# Side-chain choices for a nanobody against a DUF2202 protein

The starting design is a 115-residue nanobody that rests all three CDR loops on a helical face of its target, a DUF2202 domain-containing protein from Methylococcaceae. All structures and binding effects here are computed, not measured.

Target: MHQTITHRLTDALQDEYKSRATYRKVNEKFGPVRPFINIVEAEGRHVDALIALFEKYQIPVPEHRWSERITVPDTFEQACLNAVADEKANTAMYDQLIAASPEPDIRRVLENLQSASRDRHLPAFERNASRQGKGGMRKHG

Starting binder: QLQLVESGGGLVQAGGSMRLSCAASRNTYSYVTGWHRQAPGKQRELVAKIVLNITVYADSVKGRFTISRDNTKNTVYLQMNSLKVEDTAVYYCAAYDLGEEKRYWGQGTQVTVSS

A model of the two together, with the target as the first chain:
């Protein structure tokens, strides 16, 4: 295993940073709508948990500029479909990071973040992508 | 189902000290665990939180309060020193499960600081 703790934690943190920035931009473009408003808040708590690991292992927390690099698609439906793909990729990334992480504290955090992505976020985006794909007319509320 | 039980509250003189305890029904090491307080007529506010032994404090309590944990007892503590009348509130233990994305609350314990 040639990945260091620094590399593994950085990969996780940058992915969470990207997700939060992406979902914030969706809310900026389409308004504060579910599931994006709820998941942005959860991503913040994911970031906080990962930053606690950086501090515990005395690793400087990296900066990021994801908000400058995110493009939001033209439709809410496509934003949901992109989020589905992103959460699936996130889940697969966590499989690899967990397998490479013998440290019980790191593994426990990564497993919790993976569970949130796989079992909570992904189904929420799937439901909203499906719902937006039906009917074609929006109702307020 | 995570259950949280606070203890240790009561009456204390200003300038005094008190320690609150929060016993959890299982280990909360990877939860975001902490203390909130609510004074009469005020909104509940974060006091301190801990995850993986990394601590964060509200500005109003920095240097006076210390959060800590004992994983062998599934218990989180809030040591409150140099207490002020303004610290009077109901103190609630809370734990947030990152995987389930659910917050659990205790029933609260009253802390009253007399001048």
């Amino acid at each position: 295993m040639h990945q260091t703790i620094t590399h593994r934690l950085t990969d996780a943190l940058q992915d969470e940073y990207k997700s939060r920035a992406t979902y914030r931009k969706v809310n900026e473009k389409f308004g504060p709508v579910r599931p994006f408003i709820n998941i942005v808040e959860a991503e913040g708590r994911h970031v906080d948990a990962l930053i606690a690991l950086f501090e515990k292992y005395q690793i400087p927390v990296p900066e990021h500029r994801w908000s400058e690099r995110i493009t939001v698609p033209d439709t809410f439906e496509q934003a949901c479909l992109n989020a589905v793909a992103d959460e699936k990729a996130n889940t697969a990334m966590y499989d690899q990071l967990i397998a490479a992480s013998p440290e019980p504290d790191i593994r426990r955090v990564l497993e919790n973040l993976q569970s949130a992505s796989r079992d909570r976020h992904l189904p929420a985006f799937e439901r909203n992508a499906s719902r937006q794909g039906k009917g074609g007319m929006r109702k307020h509320g | 189902q995570l259950q949280l039980v606070e203890s240790g509250g009561g009456l204390v003189q200003a300038g005094g000290s008190m320690r609150l305890s929060c016993a959890a029904s299982r280990n909360t090491y990877s939860y975001v665990t902490g203390w909130h307080r609510q004074a009469p007529g005020k909104q509940r506010e974060l006091v301190a939180k801990i995850v993986l032994n990394i601590t964060v404090y509200a500005d109003s309590v920095k240097g006076r309060f210390t959060i800590s944990r004992d994983n062998t007892k599934n218990t989180v503590y809030l040591q409150m020193n140099s207490l002020k009348v303004e610290d009077t509130a109901v103190y609630y233990c809370a734990a947030y499960d990152l995987g389930e994305e659910k917050r659990y609350w205790g029933q609260g314990t009253q802390v009253t600081v007399s001048s």

Numbering runs sequentially along each chain, with no antibody scheme. In CDR1, Y29 and S30 hydrogen-bond to target K56 and N112, respectively. In CDR2, K49 forms a salt bridge with target D48, while L52 and I54 supply nonpolar contacts. In CDR3, Y96, L98 and R103 gather around target R45, and E101 reaches target H121. Each variant is built on the best design so far, the incumbent.

## 1. V32I

The V32I variant is predicted to gain a great deal of affinity. Binder V32 has no consistent target contact, whereas isoleucine, one carbon larger, reaches target R45, probably meeting the nonpolar stem of that arginine. This becomes the incumbent.

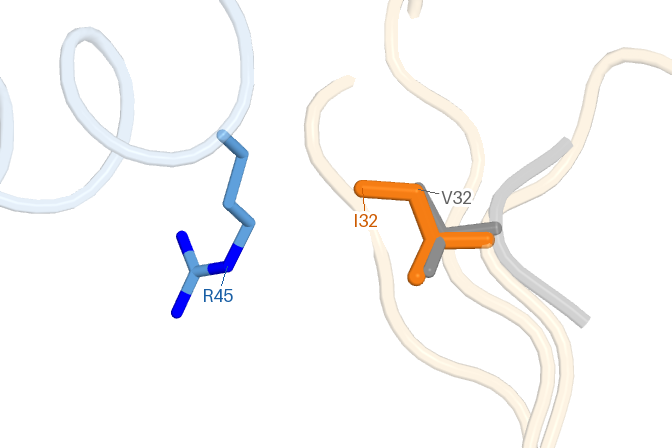
V32I beside target R45, with the old side chain gray, the new one orange and the target residue blue. Dashes in these pictures mark polar contacts in a single prediction; the description keeps to bonds found in a majority of the models.

## 2. L98E

Carrying L98E, the binder is expected to bind far worse than the incumbent. L98 nestles against target R45, H46 and A49, while the glutamate variant cannot be placed reliably. Burying a charge here probably costs more than pairing with the arginine could repay.

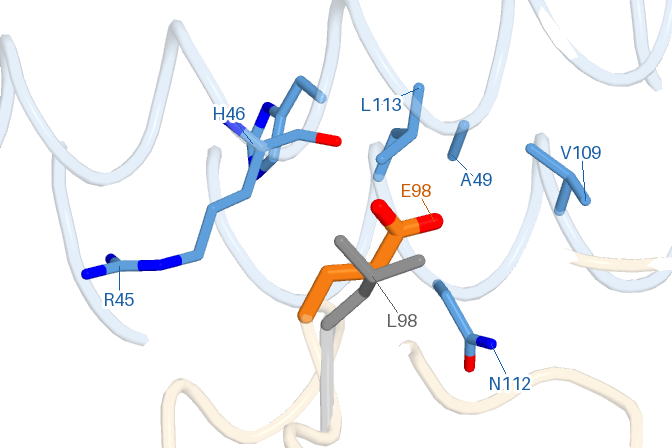
L98E laid onto the earlier pose, among target R45, H46, A49 and L113.

## 3. I32Q/N53Y

When I32Q/N53Y is introduced, predicted binding is greatly weakened. In the incumbent, I32 touches target R45 and N53 touches target K56. The variant has no dependable binding geometry, and the effect of the polar glutamine cannot be separated from that of the bulky tyrosine.

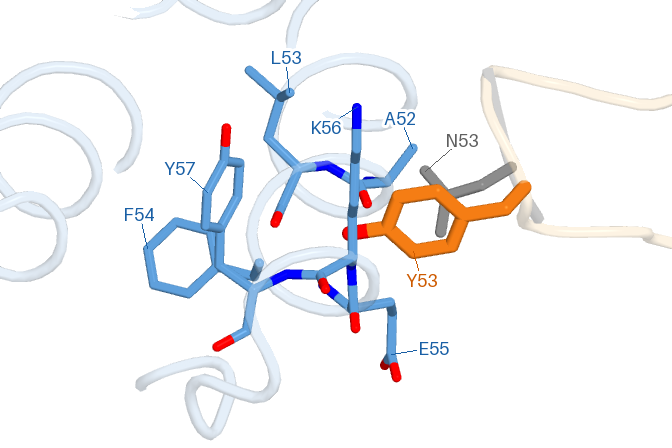
N53Y laid onto the earlier pose, near target A52, E55, K56 and Y57.

## 4. I54V

If I54V is made, the binder is predicted to bind about equally well. Valine keeps isoleucine's contacts with target A52 and E55, so the extra carbon seems dispensable. The incumbent stays, still with I54.

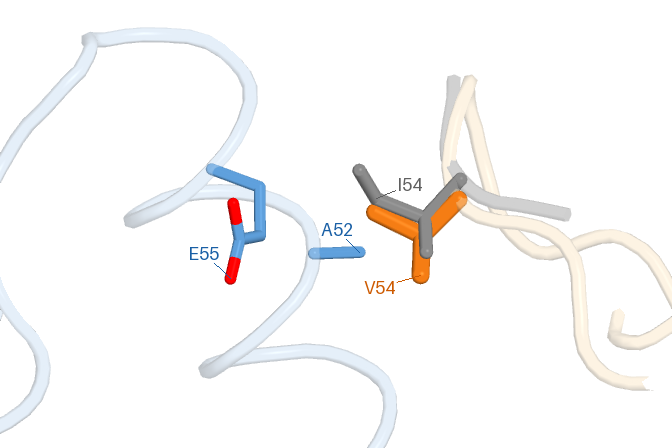
I54V beside target A52 and E55.

## 5. I54V/R103W

The computed result for I54V/R103W is a gain in binding. V54 again meets target A52 and E55, and since that replacement was neutral alone, R103W is the likely cause. Binder R103 holds a positive charge near the positive target R45. Tryptophan only grazes that residue, which suggests relief of repulsion more than new packing. Both replacements are carried forward.

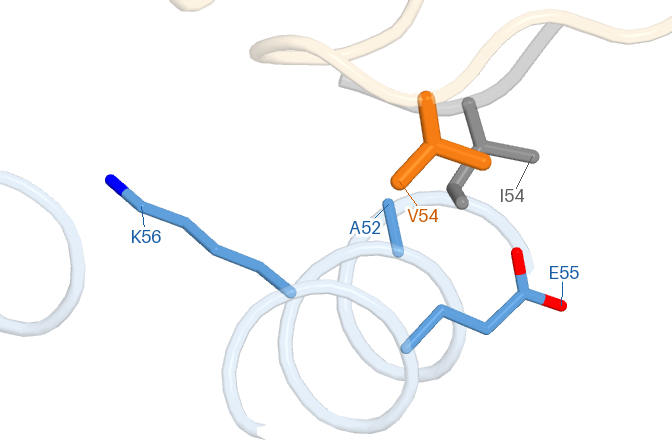
I54V with target A52, E55 and K56.

## 6. L98I

The L98I variant is expected to lose affinity. Leucine contacts target R45, H46, A49 and L113, but isoleucine rests only against target N112, and binder L52 also loses target A52. The two isomers are similarly hydrophobic, so branching nearer the backbone probably gives the wrong shape.

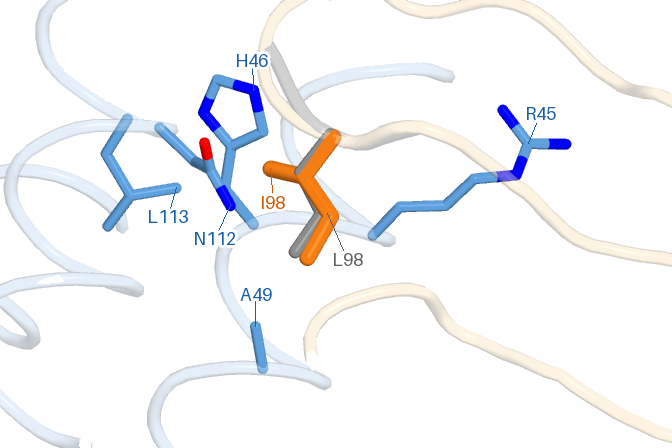
L98I among target R45, H46, A49, N112 and L113.

## 7. E101Q

With E101Q, the binder is modelled as binding far worse. E101 hydrogen-bonds to target H46 and H121 and lies against target A42 and A116. Glutamine holds no lasting contact, while binder L52 loses target V109 and binder L98 loses target R45. Because the size hardly changes, the histidines appear to favor the charged carboxylate over an amide.

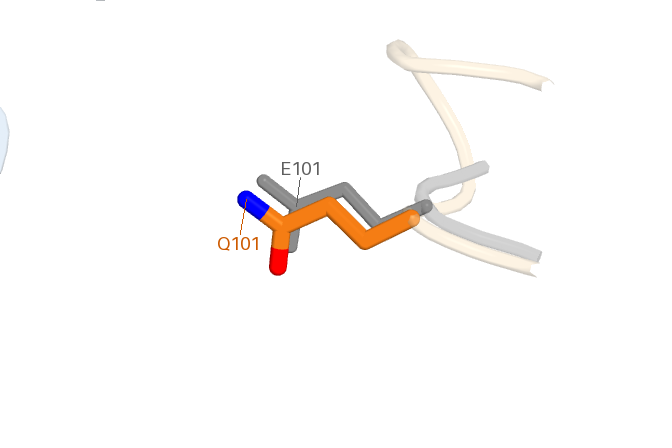
E101Q with the old binder laid onto the new pose and no target residue close enough to draw.

## 8. G99L

Introducing G99L weakens predicted binding. G99 skims target N112, S115, A116 and R120. L99 makes a backbone hydrogen bond with target R120, and binder W103 gains a hydrogen bond to target E41, but Y96 loses its bond to target R45 and L52 leaves target A52. Making room for a side chain may shift the loop unfavorably.

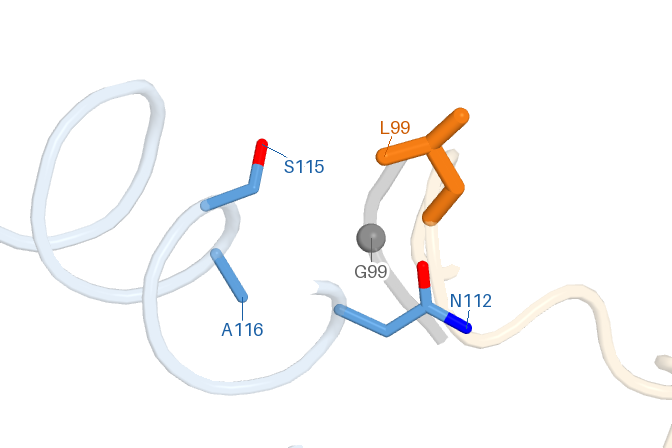
G99L beside target N112, S115 and A116.

## 9. L52Y

If L52Y is made, the binder is expected to bind worse. Tyrosine touches target A52, L53 and V109 just as leucine does, so the contacts do not explain the loss. The larger, more polar ring may fit this nonpolar patch less comfortably.

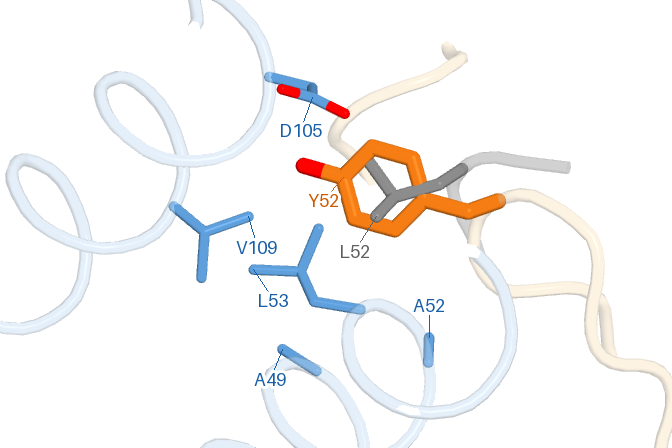
L52Y near target A49, A52, L53 and V109.

## 10. V54F/Y96A

The prediction for V54F/Y96A is a large loss. In the incumbent, V54 meets target A52 and E55, while Y96 both leans on and hydrogen-bonds to target R45. The variant yields no trustworthy pose. Removing the tyrosine ring, crowding position 54, or both could be responsible.

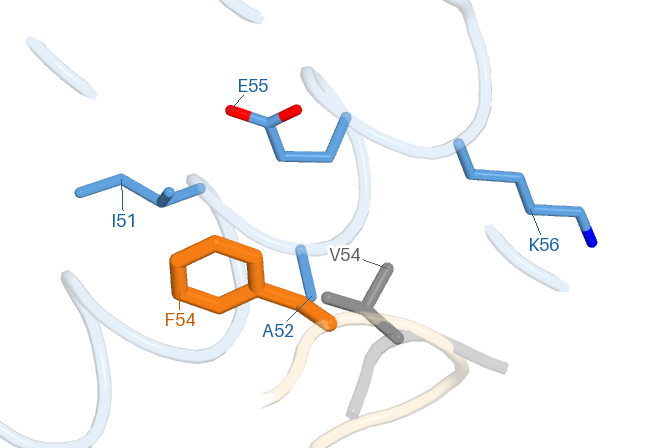
V54F near target I51, A52, E55 and K56.

## 11. V56N

The V56N variant is predicted to gain affinity. Neither side chain steadily touches the target, and binder L52 even loses target V109, so the contacts leave this gain unexplained. N56 joins the incumbent.

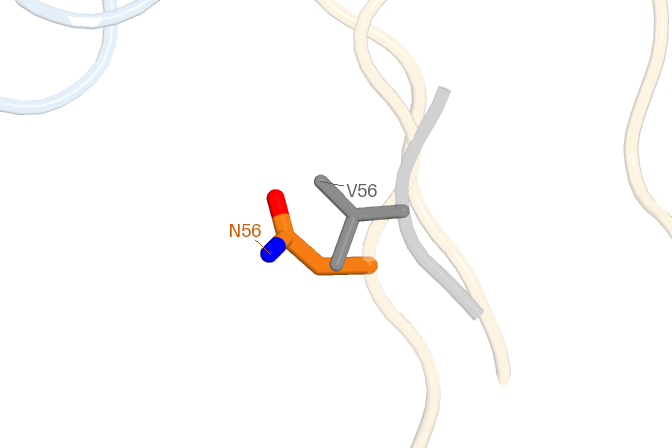
V56N, with no target residue close enough to draw.

## 12. L52V/W103Y

Carrying L52V/W103Y, the binder is computed to bind worse. V52 retains leucine's contacts with target A52 and L53 and adds target K56, while Y103 brushes target R45 as lightly as tryptophan does. No lost contact accounts for the result, and neither replacement can be singled out.

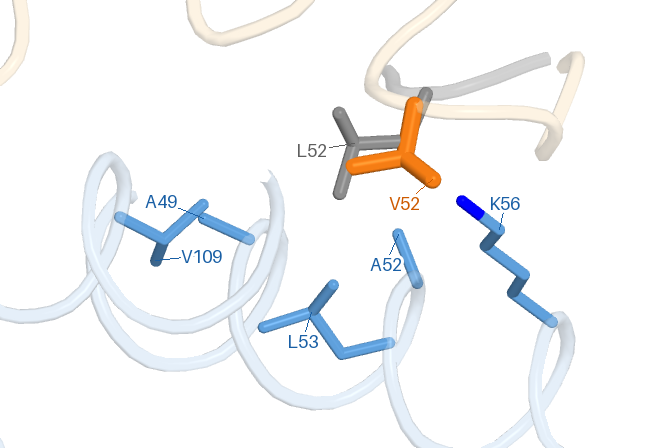
L52V near target A52, L53, K56 and V109.

## 13. I32F

When I32F enters the incumbent, modelled binding is weakened. Phenylalanine keeps the contact with target R45 and adds target D48 and A49, but binder L98 loses target H46 and L113. The ring seems to win its contacts at the leucine's expense.

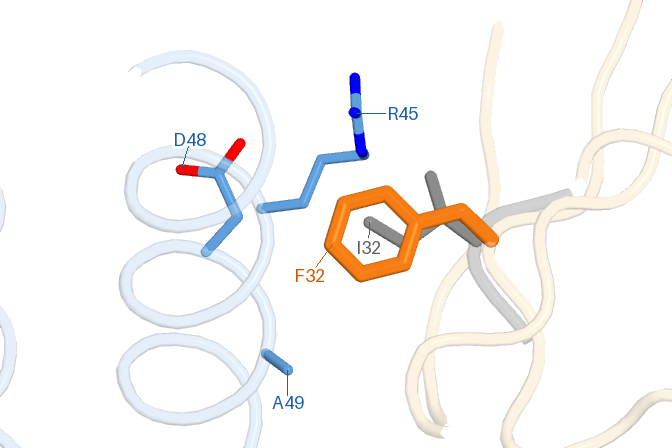
I32F beside target R45, D48 and A49.

## 14. L52S

Make L52S, and the binder is predicted to bind far worse. Leucine sits against target A52 and L53, whereas serine scarcely reaches the alanine. A small polar side chain presumably leaves this hydrophobic patch poorly covered.

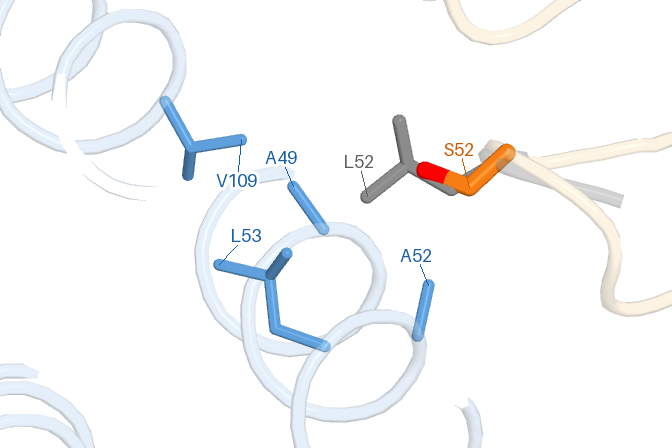
L52S near target A49, A52, L53 and V109.

## 15. L98Y

The computed call for L98Y is a loss. Tyrosine keeps target A49 and L113, adds target N112 and makes a backbone hydrogen bond with target H46, while binder E101 picks up target A42. However, leucine's packing against target R45 and H46 is gone, and that fit may matter more than the additions.

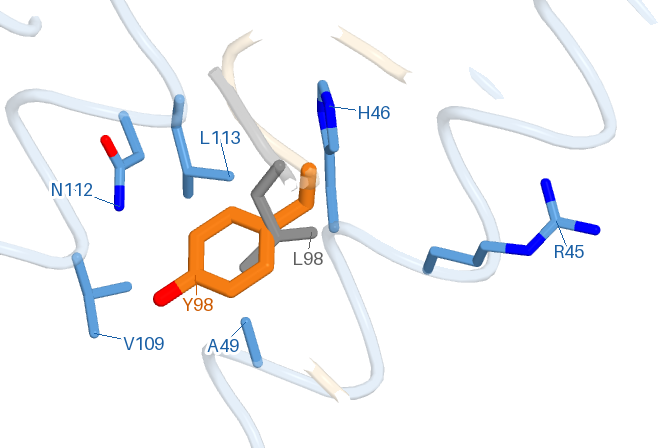
L98Y among target R45, H46, A49, N112 and L113.

## 16. I32D

The I32D variant is expected to lose affinity sharply. I32 rests against target R45, but with aspartate the complex cannot be modelled with confidence. Despite the arginine's opposite charge, this spot appears to reward nonpolar contact, which a short carboxylate cannot supply.

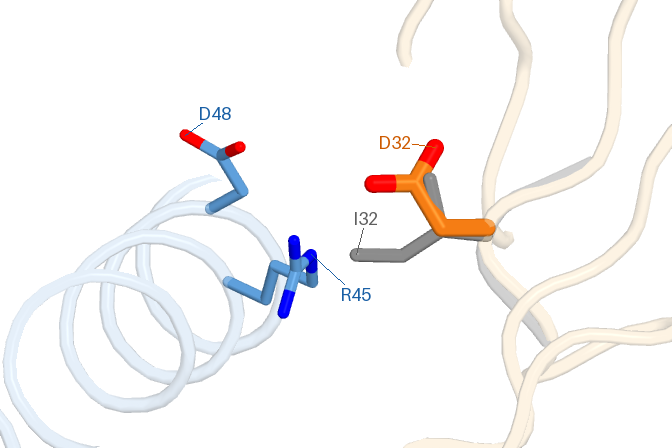
I32D laid onto the earlier pose, beside target R45 and D48.

## 17. E101F

Carrying E101F, the binder is predicted to bind far worse. E101 hydrogen-bonds to target H46 and H121 and touches target A116 and R120, while the variant's placement is uncertain. Phenylalanine cannot make those bonds, which again suggests that the carboxylate matters.

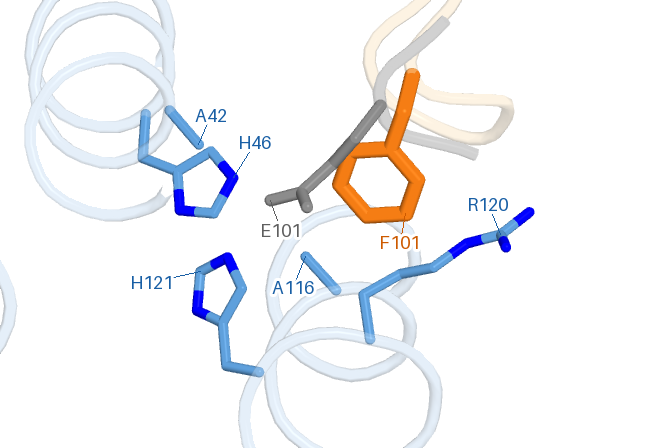
E101F near target A42, H46, A116, R120 and H121.

## The best design and what the target wants

The best design carries V32I/I54V/V56N/R103W and is predicted to bind far better than the start.

Final binder: QLQLVESGGGLVQAGGSMRLSCAASRNTYSYITGWHRQAPGKQRELVAKIVLNVTNYADSVKGRFTISRDNTKNTVYLQMNSLKVEDTAVYYCAAYDLGEEKWYWGQGTQVTVSS

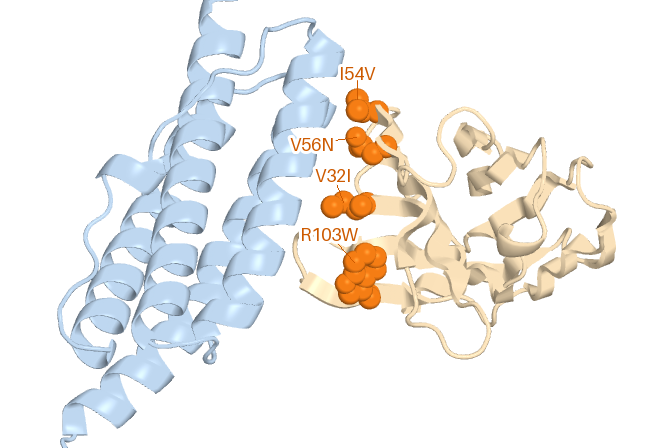
The final complex, with the target pale blue, the binder pale orange and side chains that differ from the start as orange spheres.

The predictions favor aliphatic side chains of closely matched size at three binder positions: I32 against target R45, L52 against target A52 and L53, and L98 among target R45, H46, A49 and L113. They strongly favor glutamate at binder position 101, bridging target H46 and H121. Elsewhere in the binder, they prefer glycine to leucine at 99, uncharged tryptophan to arginine at 103 and, for unclear reasons, asparagine to valine at 56. Position 54 accepts valine or isoleucine.

Binder Y29, K49 and Y96 add polar links to target K56, D48 and R45, respectively, although none is tested on its own. The predictions argue against acids at binder positions 32 and 98, even with an arginine nearby, and against aromatic rings at 32, 52 and 98. They also disfavor serine at 52, isoleucine at 98 and giving up the carboxylate at 101.